The target was a YciI family protein from Nevskia, and the binder was a helical miniprotein of 88 residues.

Target sequence: MKHFLVESTYLVPLATLETVRGAHRVYLQAGIDQGMVLCAGPQASGVGGVILVRGDSQETIEAFFASDPYVREGFARYRYVEFKPVLHAPLLADWTGAA

Starting binder sequence: MELSEEELDKLIKEILSLSKNPVVETAVMAIIAGAAIGWDVDKVYKSFKNFLKEEAVKNPKEIEEIVELLKKMSLEEKKELLKRLQSQ

The predicted pose of the binder on its target:
């Protein structure tokens, strides 16, 4: 099990992004319900978003997110940073646990 | 199960004709993408079941048929289906 910070950068105005934001959140909900996505949200700056994810590999994560409406429409570029969650709150023990 | 080229093309056309609602299309794509990475298709579908009914899907029974077909497909068939849908 590998863990990633996914940073998105919006490539279009927020009004254009909003045309698919509902669909994007539905797509992320699938990831949440399956235990892949811990949480997600827009950056305070408004330039993109952040998604905390886990999976077997970066290739697996990228294969899933290729159909995210933000990526599929070319409205955002995703950047993947693998990390090891060596420190975590007890509440997150299951999500951050080694496979 | 091994799908012929013709059967796969027919399935792709059926999936693409399900709805013009971007959110419904996205839920279906999430099910297929999840299947292609080895997720439990029934569990993914369950997350969207009530939502798909509420969004007035043209034929909700067709989505259930796609879910049942995905469950019979090999992982490689699911990956090929996803690849073709992403290239549409």
């Amino acid at each position: 099990m590998k863990h990633f910070l996914v940073e998105s950068t919006y490539l279009v105005p927020l009004a254009t992004l909003e045309t698919v934001r509902g669909a994007h959140r539905v797509y992320l909900q699938a990831g949440i319900d399956q235990g892949m996505v811990l949480c997600a949200g827009p950056q305070a700056s408004g330039v993109g978003g952040v998604i905390l994810v886990r999976g077997d590999s970066q290739e697996t994560i990228e294969a899933f997110f290729a159909s995210d409406p933000y990526v599929r429409e070319g409205f955002a570029r995703y950047r993947y940073v693998e990390f090891k969650p060596v420190l975590h709150a007890p509440l997150l023990a299951d999500w951050t646990g080694a496979a | 199960m091994e799908l012929s080229e013709e059967e796969l093309d027919k399935l792709i056309k059926e999936i693409l004709s399900l709805s013009k609602n971007p959110v419904v299309e996205t839920a279906v794509m999430a099910i297929i993408a999840g299947a292609a990475i080895g997720w439990d298709v029934d569990k993914v579908y369950k997350s969207f079941k009530n939502f798909l009914k509420e969004e007035a899907v043209k034929n909700p029974k067709e989505i259930e048929e796609i879910v049942e077909l995905l469950k019979k497909m090999s992982l490689e068939e699911k990956k090929e289906l996803l690849k073709r849908l992403q290239s549409q």

The site was largely helical. Target residues A23, V26, Y27, A30, M36, F64 and P69 offered nonpolar surface, alongside the polar D33, Q34, T60, S67 and R72. The binder met them mainly with its second and third helices and the loop between them. Every structure and every change in binding described here was computed, not measured.

## Mutant 1: positions 40 and 44

The binder was changed from D to Q at position 40 and from V to A at position 44. D40, in the loop, had made no stable contact, while V44, in helix 3, had rested against target Q34. In terms of predicted binding, this was a large step backward from the running best, which remained the starting design. No reliable bound arrangement emerged. The smaller alanine may have weakened packing, or the loop may have needed its aspartate, but the two effects could not be separated.

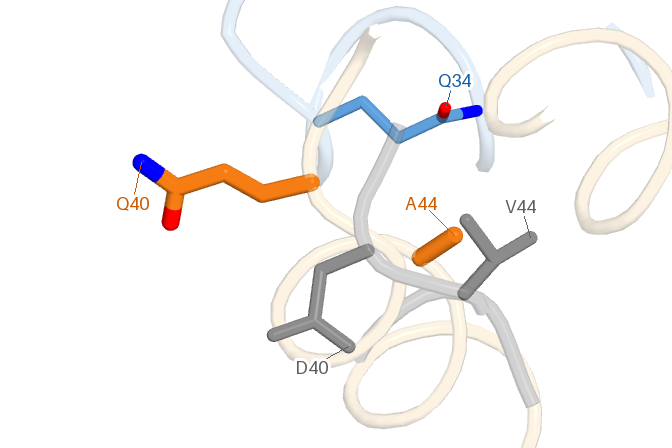
V to A at position 44 and D to Q at position 40, near target Q34, with old side chains in gray, new ones in orange and target residues in blue. These views use one predicted model apiece and draw its polar contacts as dashes; the text follows the consensus of the predictions, so the two can differ.

## Mutant 2: position 60

The mutation was P to L at position 60, in binder helix 4, where the proline had no lasting hold on the target. The takeaway was that predicted binding deteriorated, and leucine was not kept. It made no stable contact either, although binder V23 lost its packing on target A23 and V26. Any effect was presumably indirect, perhaps through the shape of the helix.

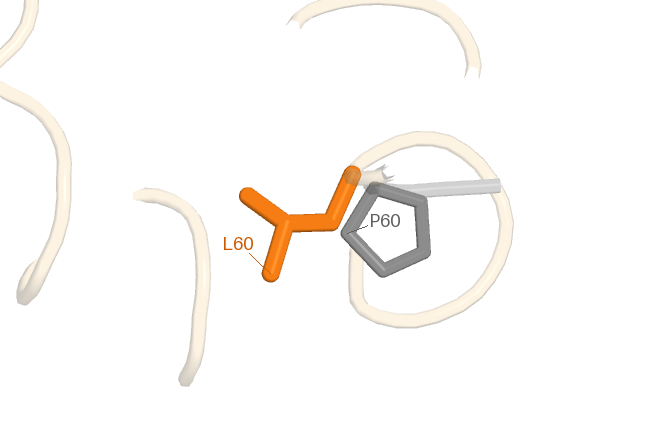
P to L at position 60, with no target residue near enough to draw.

## Mutant 3: position 26

In helix 2, T to F at position 26 replaced a threonine that had lain against target A23, Y27 and P69. The binding outlook was likely negative, so threonine stayed. F26 kept target A23 and P69 but lost Y27. Binder helix 3 gained contacts, while binder V23 and A33 lost theirs. This redistribution suggested that the ring was too bulky and had shifted the binder on the site.

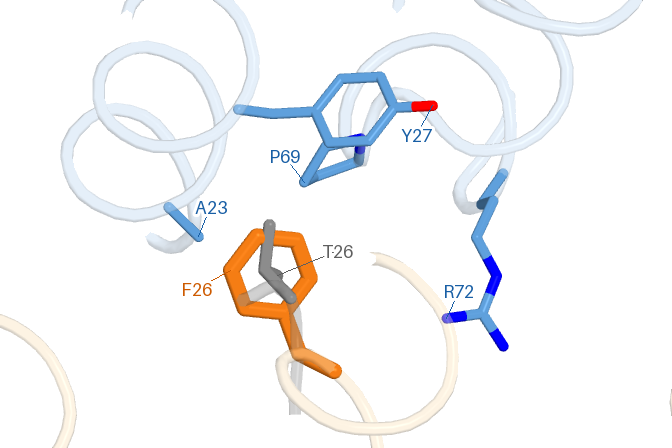
T to F at position 26, with target A23, Y27, P69 and R72.

## Mutant 4: position 45

Y to F at position 45 removed a hydroxyl from a helix 3 residue that had no regular contact with the target. The predicted outcome was essentially no change in affinity, and the running best was retained. F45 also stayed off the target, so the hydroxyl seemed dispensable. Elsewhere, gains such as a backbone hydrogen bond between binder K43 and target Q34 accompanied lost packing at binder V23 and V44.

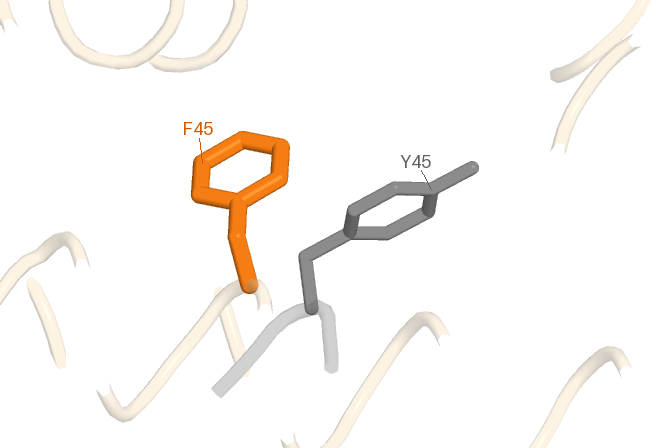
Y to F at position 45, with no target residue within drawing range.

## Mutant 5: positions 22 and 48

This mutant combined P to V at position 22 with F to I at position 48. Binder P22 had only grazed target A23, whereas F48 had packed against target V26 and A30. As modelled, the pair severely impaired binding and was discarded. The binder could not be placed with confidence. Isoleucine may have lacked the reach of the aromatic ring, though losing the proline in helix 2 could also have mattered.

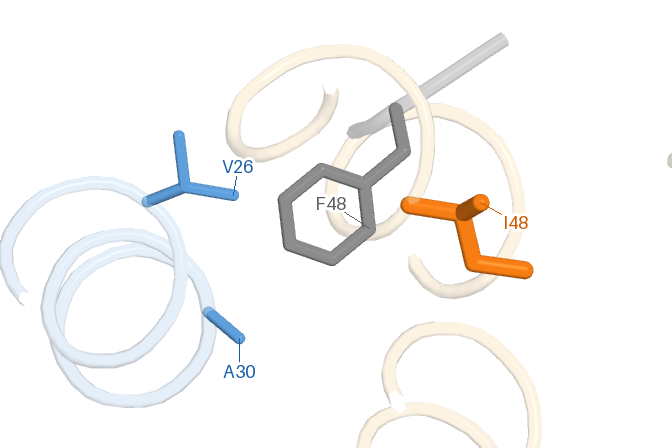
F to I at position 48, overlaid on the running best's pose, with target V26 and A30.

## Mutant 6: position 34

G to Y at position 34 put a large ring in binder helix 2, where glycine had just brushed target F64. Predicted affinity was badly compromised, and glycine was retained. No dependable complex was obtained. Glycine lets a helix approach another surface very closely, and there was probably no room for tyrosine.

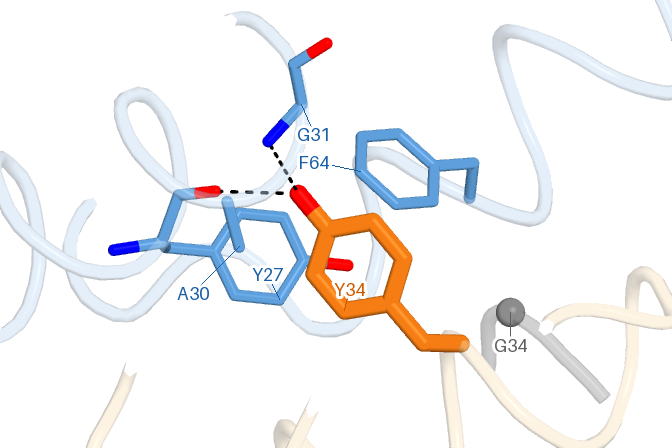
G to Y at position 34, with target Y27, A30, G31 and F64.

## Mutant 7: positions 29 and 39

The mutations were M to F at position 29 and W to V at position 39. Binder M29 had lightly touched target Y27, S67 and R72, while W39 had reached from the loop to target A30, Q34, M36 and F64. For predicted binding, this was a major setback from the running best, and neither mutation was kept. The binding mode became uncertain. Valine could hardly cover the same surface as tryptophan, but the rigid ring at position 29 might have shared the blame.

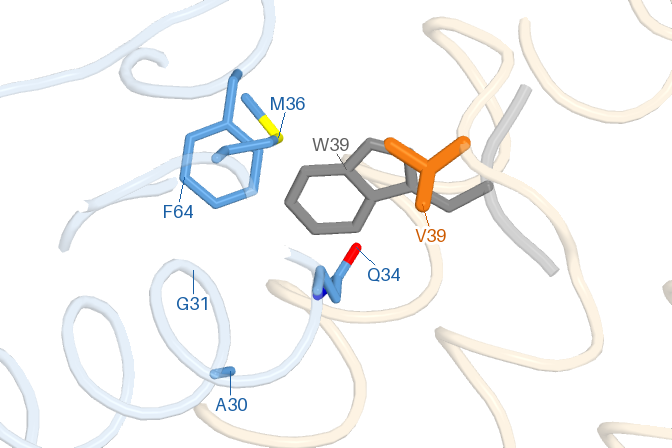
W to V at position 39, with target A30, G31, Q34, M36 and F64.

## Mutant 8: position 37

I to K at position 37 replaced a helix 2 side chain that had packed against target T60 and F64. Here the predictions showed binding deteriorating sharply, so isoleucine stayed. No convincing docked structure remained. Burying a charge is costly without a partner, and lysine was probably ill suited to this largely nonpolar patch.

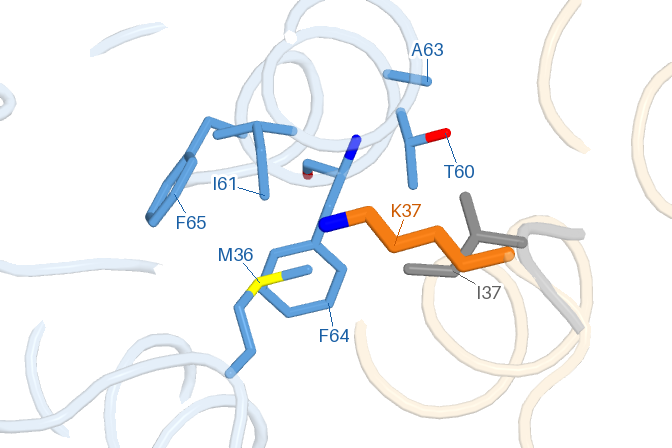
I to K at position 37, overlaid on the running best's pose, with target M36, T60, A63 and F64 among the residues shown.

## Mutant 9: position 34

G to D at position 34 again replaced the binder glycine that skimmed target F64. The computed outlook for binding was strongly negative, and the mutation was dropped. As with tyrosine, no trustworthy pose was found. That two such different side chains failed suggested a shortage of space, possibly compounded here by burial of a charge.

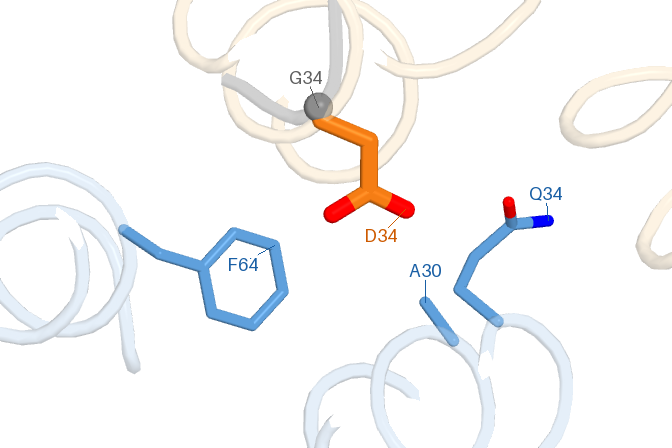
G to D at position 34, overlaid on the running best's pose, with target A30, Q34 and F64.

## Mutant 10: positions 37 and 86

I to L at position 37 was paired with Q to W at position 86. Binder I37 had contacted target T60 and F64, and Q86, in helix 5, had hydrogen bonded to target S67. The predicted outcome was a large loss of affinity, leaving the starting design as the running best. The model gave no secure placement. Leucine preserved hydrophobicity but altered branching, and tryptophan put a bulky ring in place of a hydrogen-bonding amide. Either could have been responsible.

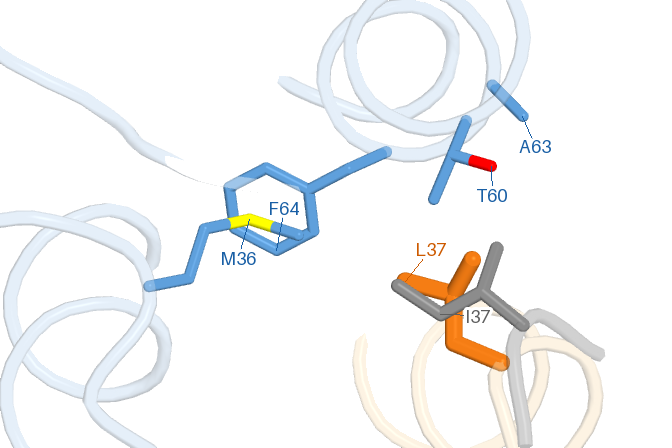
I to L at position 37, with target M36, T60, A63 and F64.

## Mutant 11: position 28

V to I at position 28 lengthened a helix 2 side chain that had no persistent target contact. In the model, this greatly enhanced binding, and the mutant became the running best. I28 itself still made no stable contact. Binder S47 gained packing on target A30, and binder F48 on target Y27. However, binder V23 lost its contacts, binder T26 left target Y27, and binder E25 approached the like-charged target E73. These mixed changes did not explain the gain, which may have come from better packing within the binder.

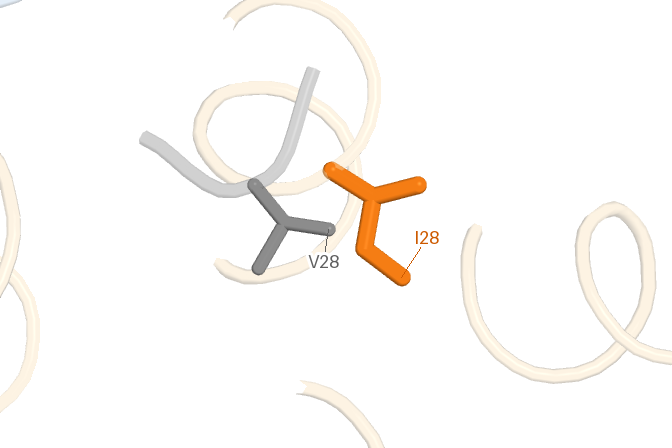
V to I at position 28, with no target residue close enough to show.

## Mutant 12: positions 23 and 56

On the I28 background came V to L at position 23, in helix 2, and A to G at position 56, in a loop. Neither old residue had a stable target contact in that design. Predicted affinity improved, and this mutant became the running best. L23 packed against target G22, A23 and V26, and binder T26 gained contacts with target V26, Y27 and P69, while G56 stayed off the target. Binder E25 lost its salt bridge to target R72 but also moved away from target E73. Leucine's longer reach was a plausible cause of the gain, although it was never tested without G56.

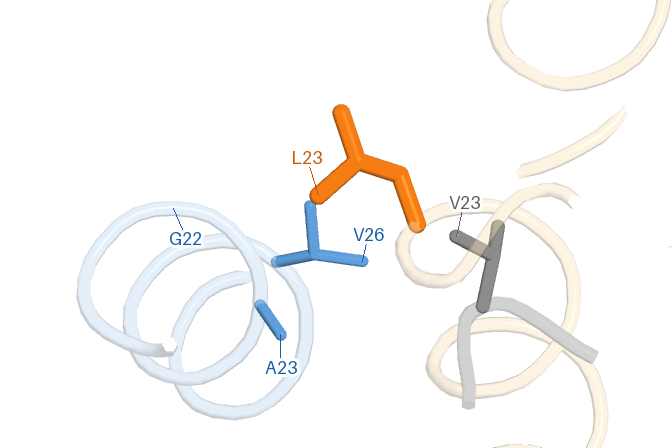
V to L at position 23, with target G22, A23 and V26.

## Mutant 13: position 30

A to G at position 30 removed the methyl group through which binder helix 2 had pressed on target Y27. Predicted binding fell far behind the running best, so alanine stayed. G30 made only glancing contact with target Y27 and F64, and binder L23 lost its packing, although the salt bridge between binder E25 and target R72 returned. The methyl probably both filled a small space and stabilized the helix.

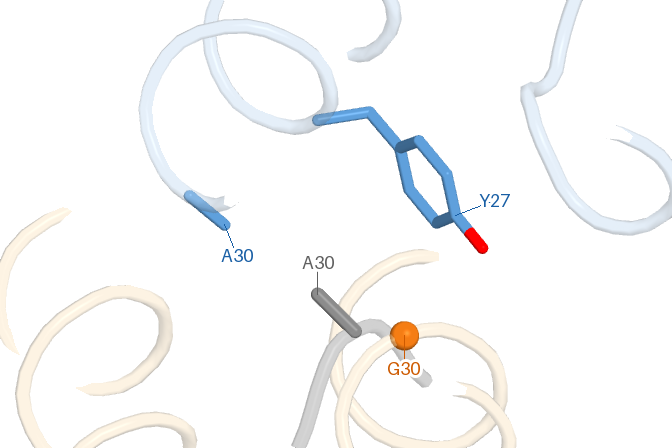
A to G at position 30, with target Y27 and A30.

## Mutant 14: position 39

W to Y at position 39 exchanged the binder loop residue that had spanned target A30, Q34, M36 and F64. The computed result was a steep deterioration in binding, and tryptophan was retained. Y39 held target Q34 and M36 but lost A30 and F64, and binder A33 lost target Y27. Aromatic character alone seemed insufficient. The breadth of the indole ring probably mattered, consistent with the earlier mutant carrying valine here.

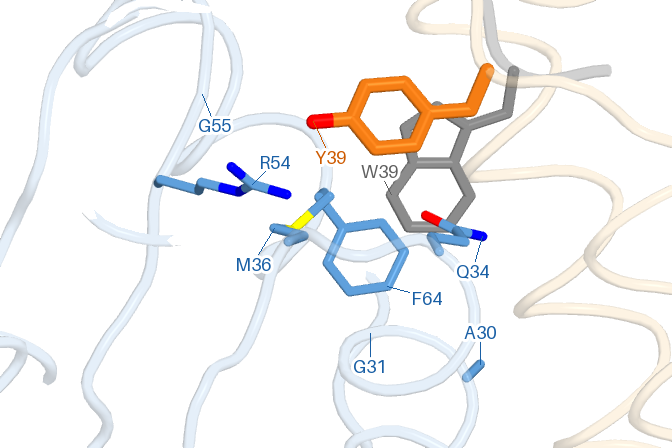
W to Y at position 39, with target A30, Q34, M36 and F64 among the residues shown.

## Mutant 15: positions 25 and 27

Helix 2 received E to M at position 25 and A to E at position 27. In the running best, binder E25 had no steady contact, and A27 had lightly met target V26. The predicted binding outlook was decidedly negative, and the pair was rejected. M25 only brushed target R72, and E27 found no stable partner. Binder M29 gained packing on target R72, but binder L23 and T26 both lost target V26. A charge beside that nonpolar residue may have disturbed the packing, though neither mutation was tested alone.

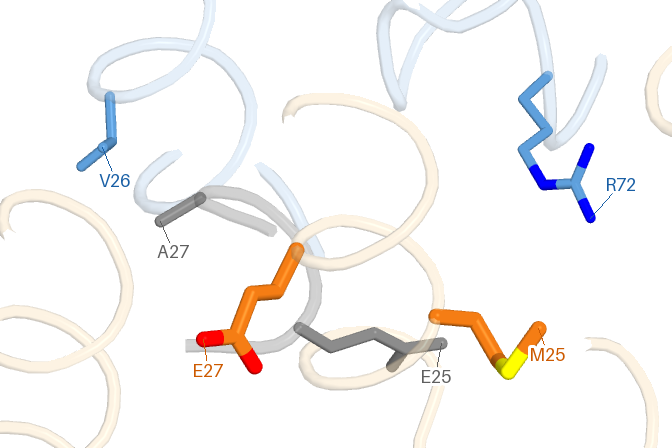
A to E at position 27 and E to M at position 25, with target V26 and R72.

## Mutant 16: positions 51 and 82

F to L at position 51, in helix 3, accompanied L to R at position 82, in helix 5. Binder F51 had packed on target V26, and L82 had grazed target S67. The prediction was a loss of affinity, so the running best stood. L51 still reached target V26, R82 lightly touched target A63 and S67, and binder A33 lost target Y27. These modest changes did not reveal which mutation was responsible.

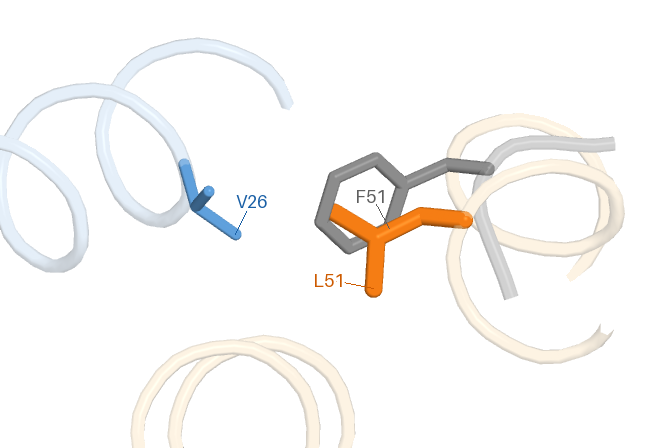
F to L at position 51, with target V26.

## What the target wanted from a binder

The best design overall was mutant 12, carrying V to L at position 23, V to I at position 28 and A to G at position 56. Its interface was modelled with confidence, and its predicted binding was far better than that of the starting design.

Final binder sequence: MELSEEELDKLIKEILSLSKNPLVETAIMAIIAGAAIGWDVDKVYKSFKNFLKEEGVKNPKEIEEIVELLKKMSLEEKKELLKRLQSQ

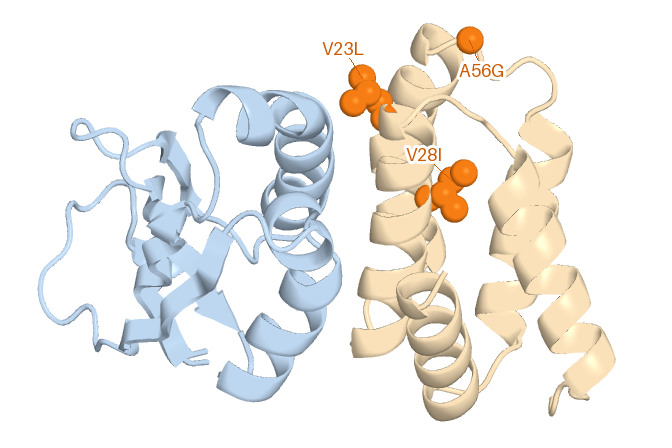
The final complex, with the target in pale blue, the binder in pale orange and side chains that differ from the start as orange spheres.

The predictions favored a closely fitted, mostly nonpolar interface. Binder W39 supplied a broad ring across target A30, Q34, M36 and F64, with the hydrophobic binder I37 against target T60 and F64. Binder L23, F48 and F51 gathered around target V26, although their mutations were tested only in pairs. Helix 2 did best with compact residues where it approached the target's Y27 and F64: threonine at position 26, alanine at 30 and glycine at 34, alongside the untested A33. Behind the interface, isoleucine was preferred to valine at binder position 28.

Polar contacts lay at the edge, where binder Q86 hydrogen bonded to target S67 and binder L85 made a backbone hydrogen bond with target R72. A salt bridge to R72 appeared dispensable. The predictions argued most clearly against a bulky ring at binder position 26, large or charged side chains at 34, a positive charge at 37, loss of the methyl at 30, and a smaller ring at 39.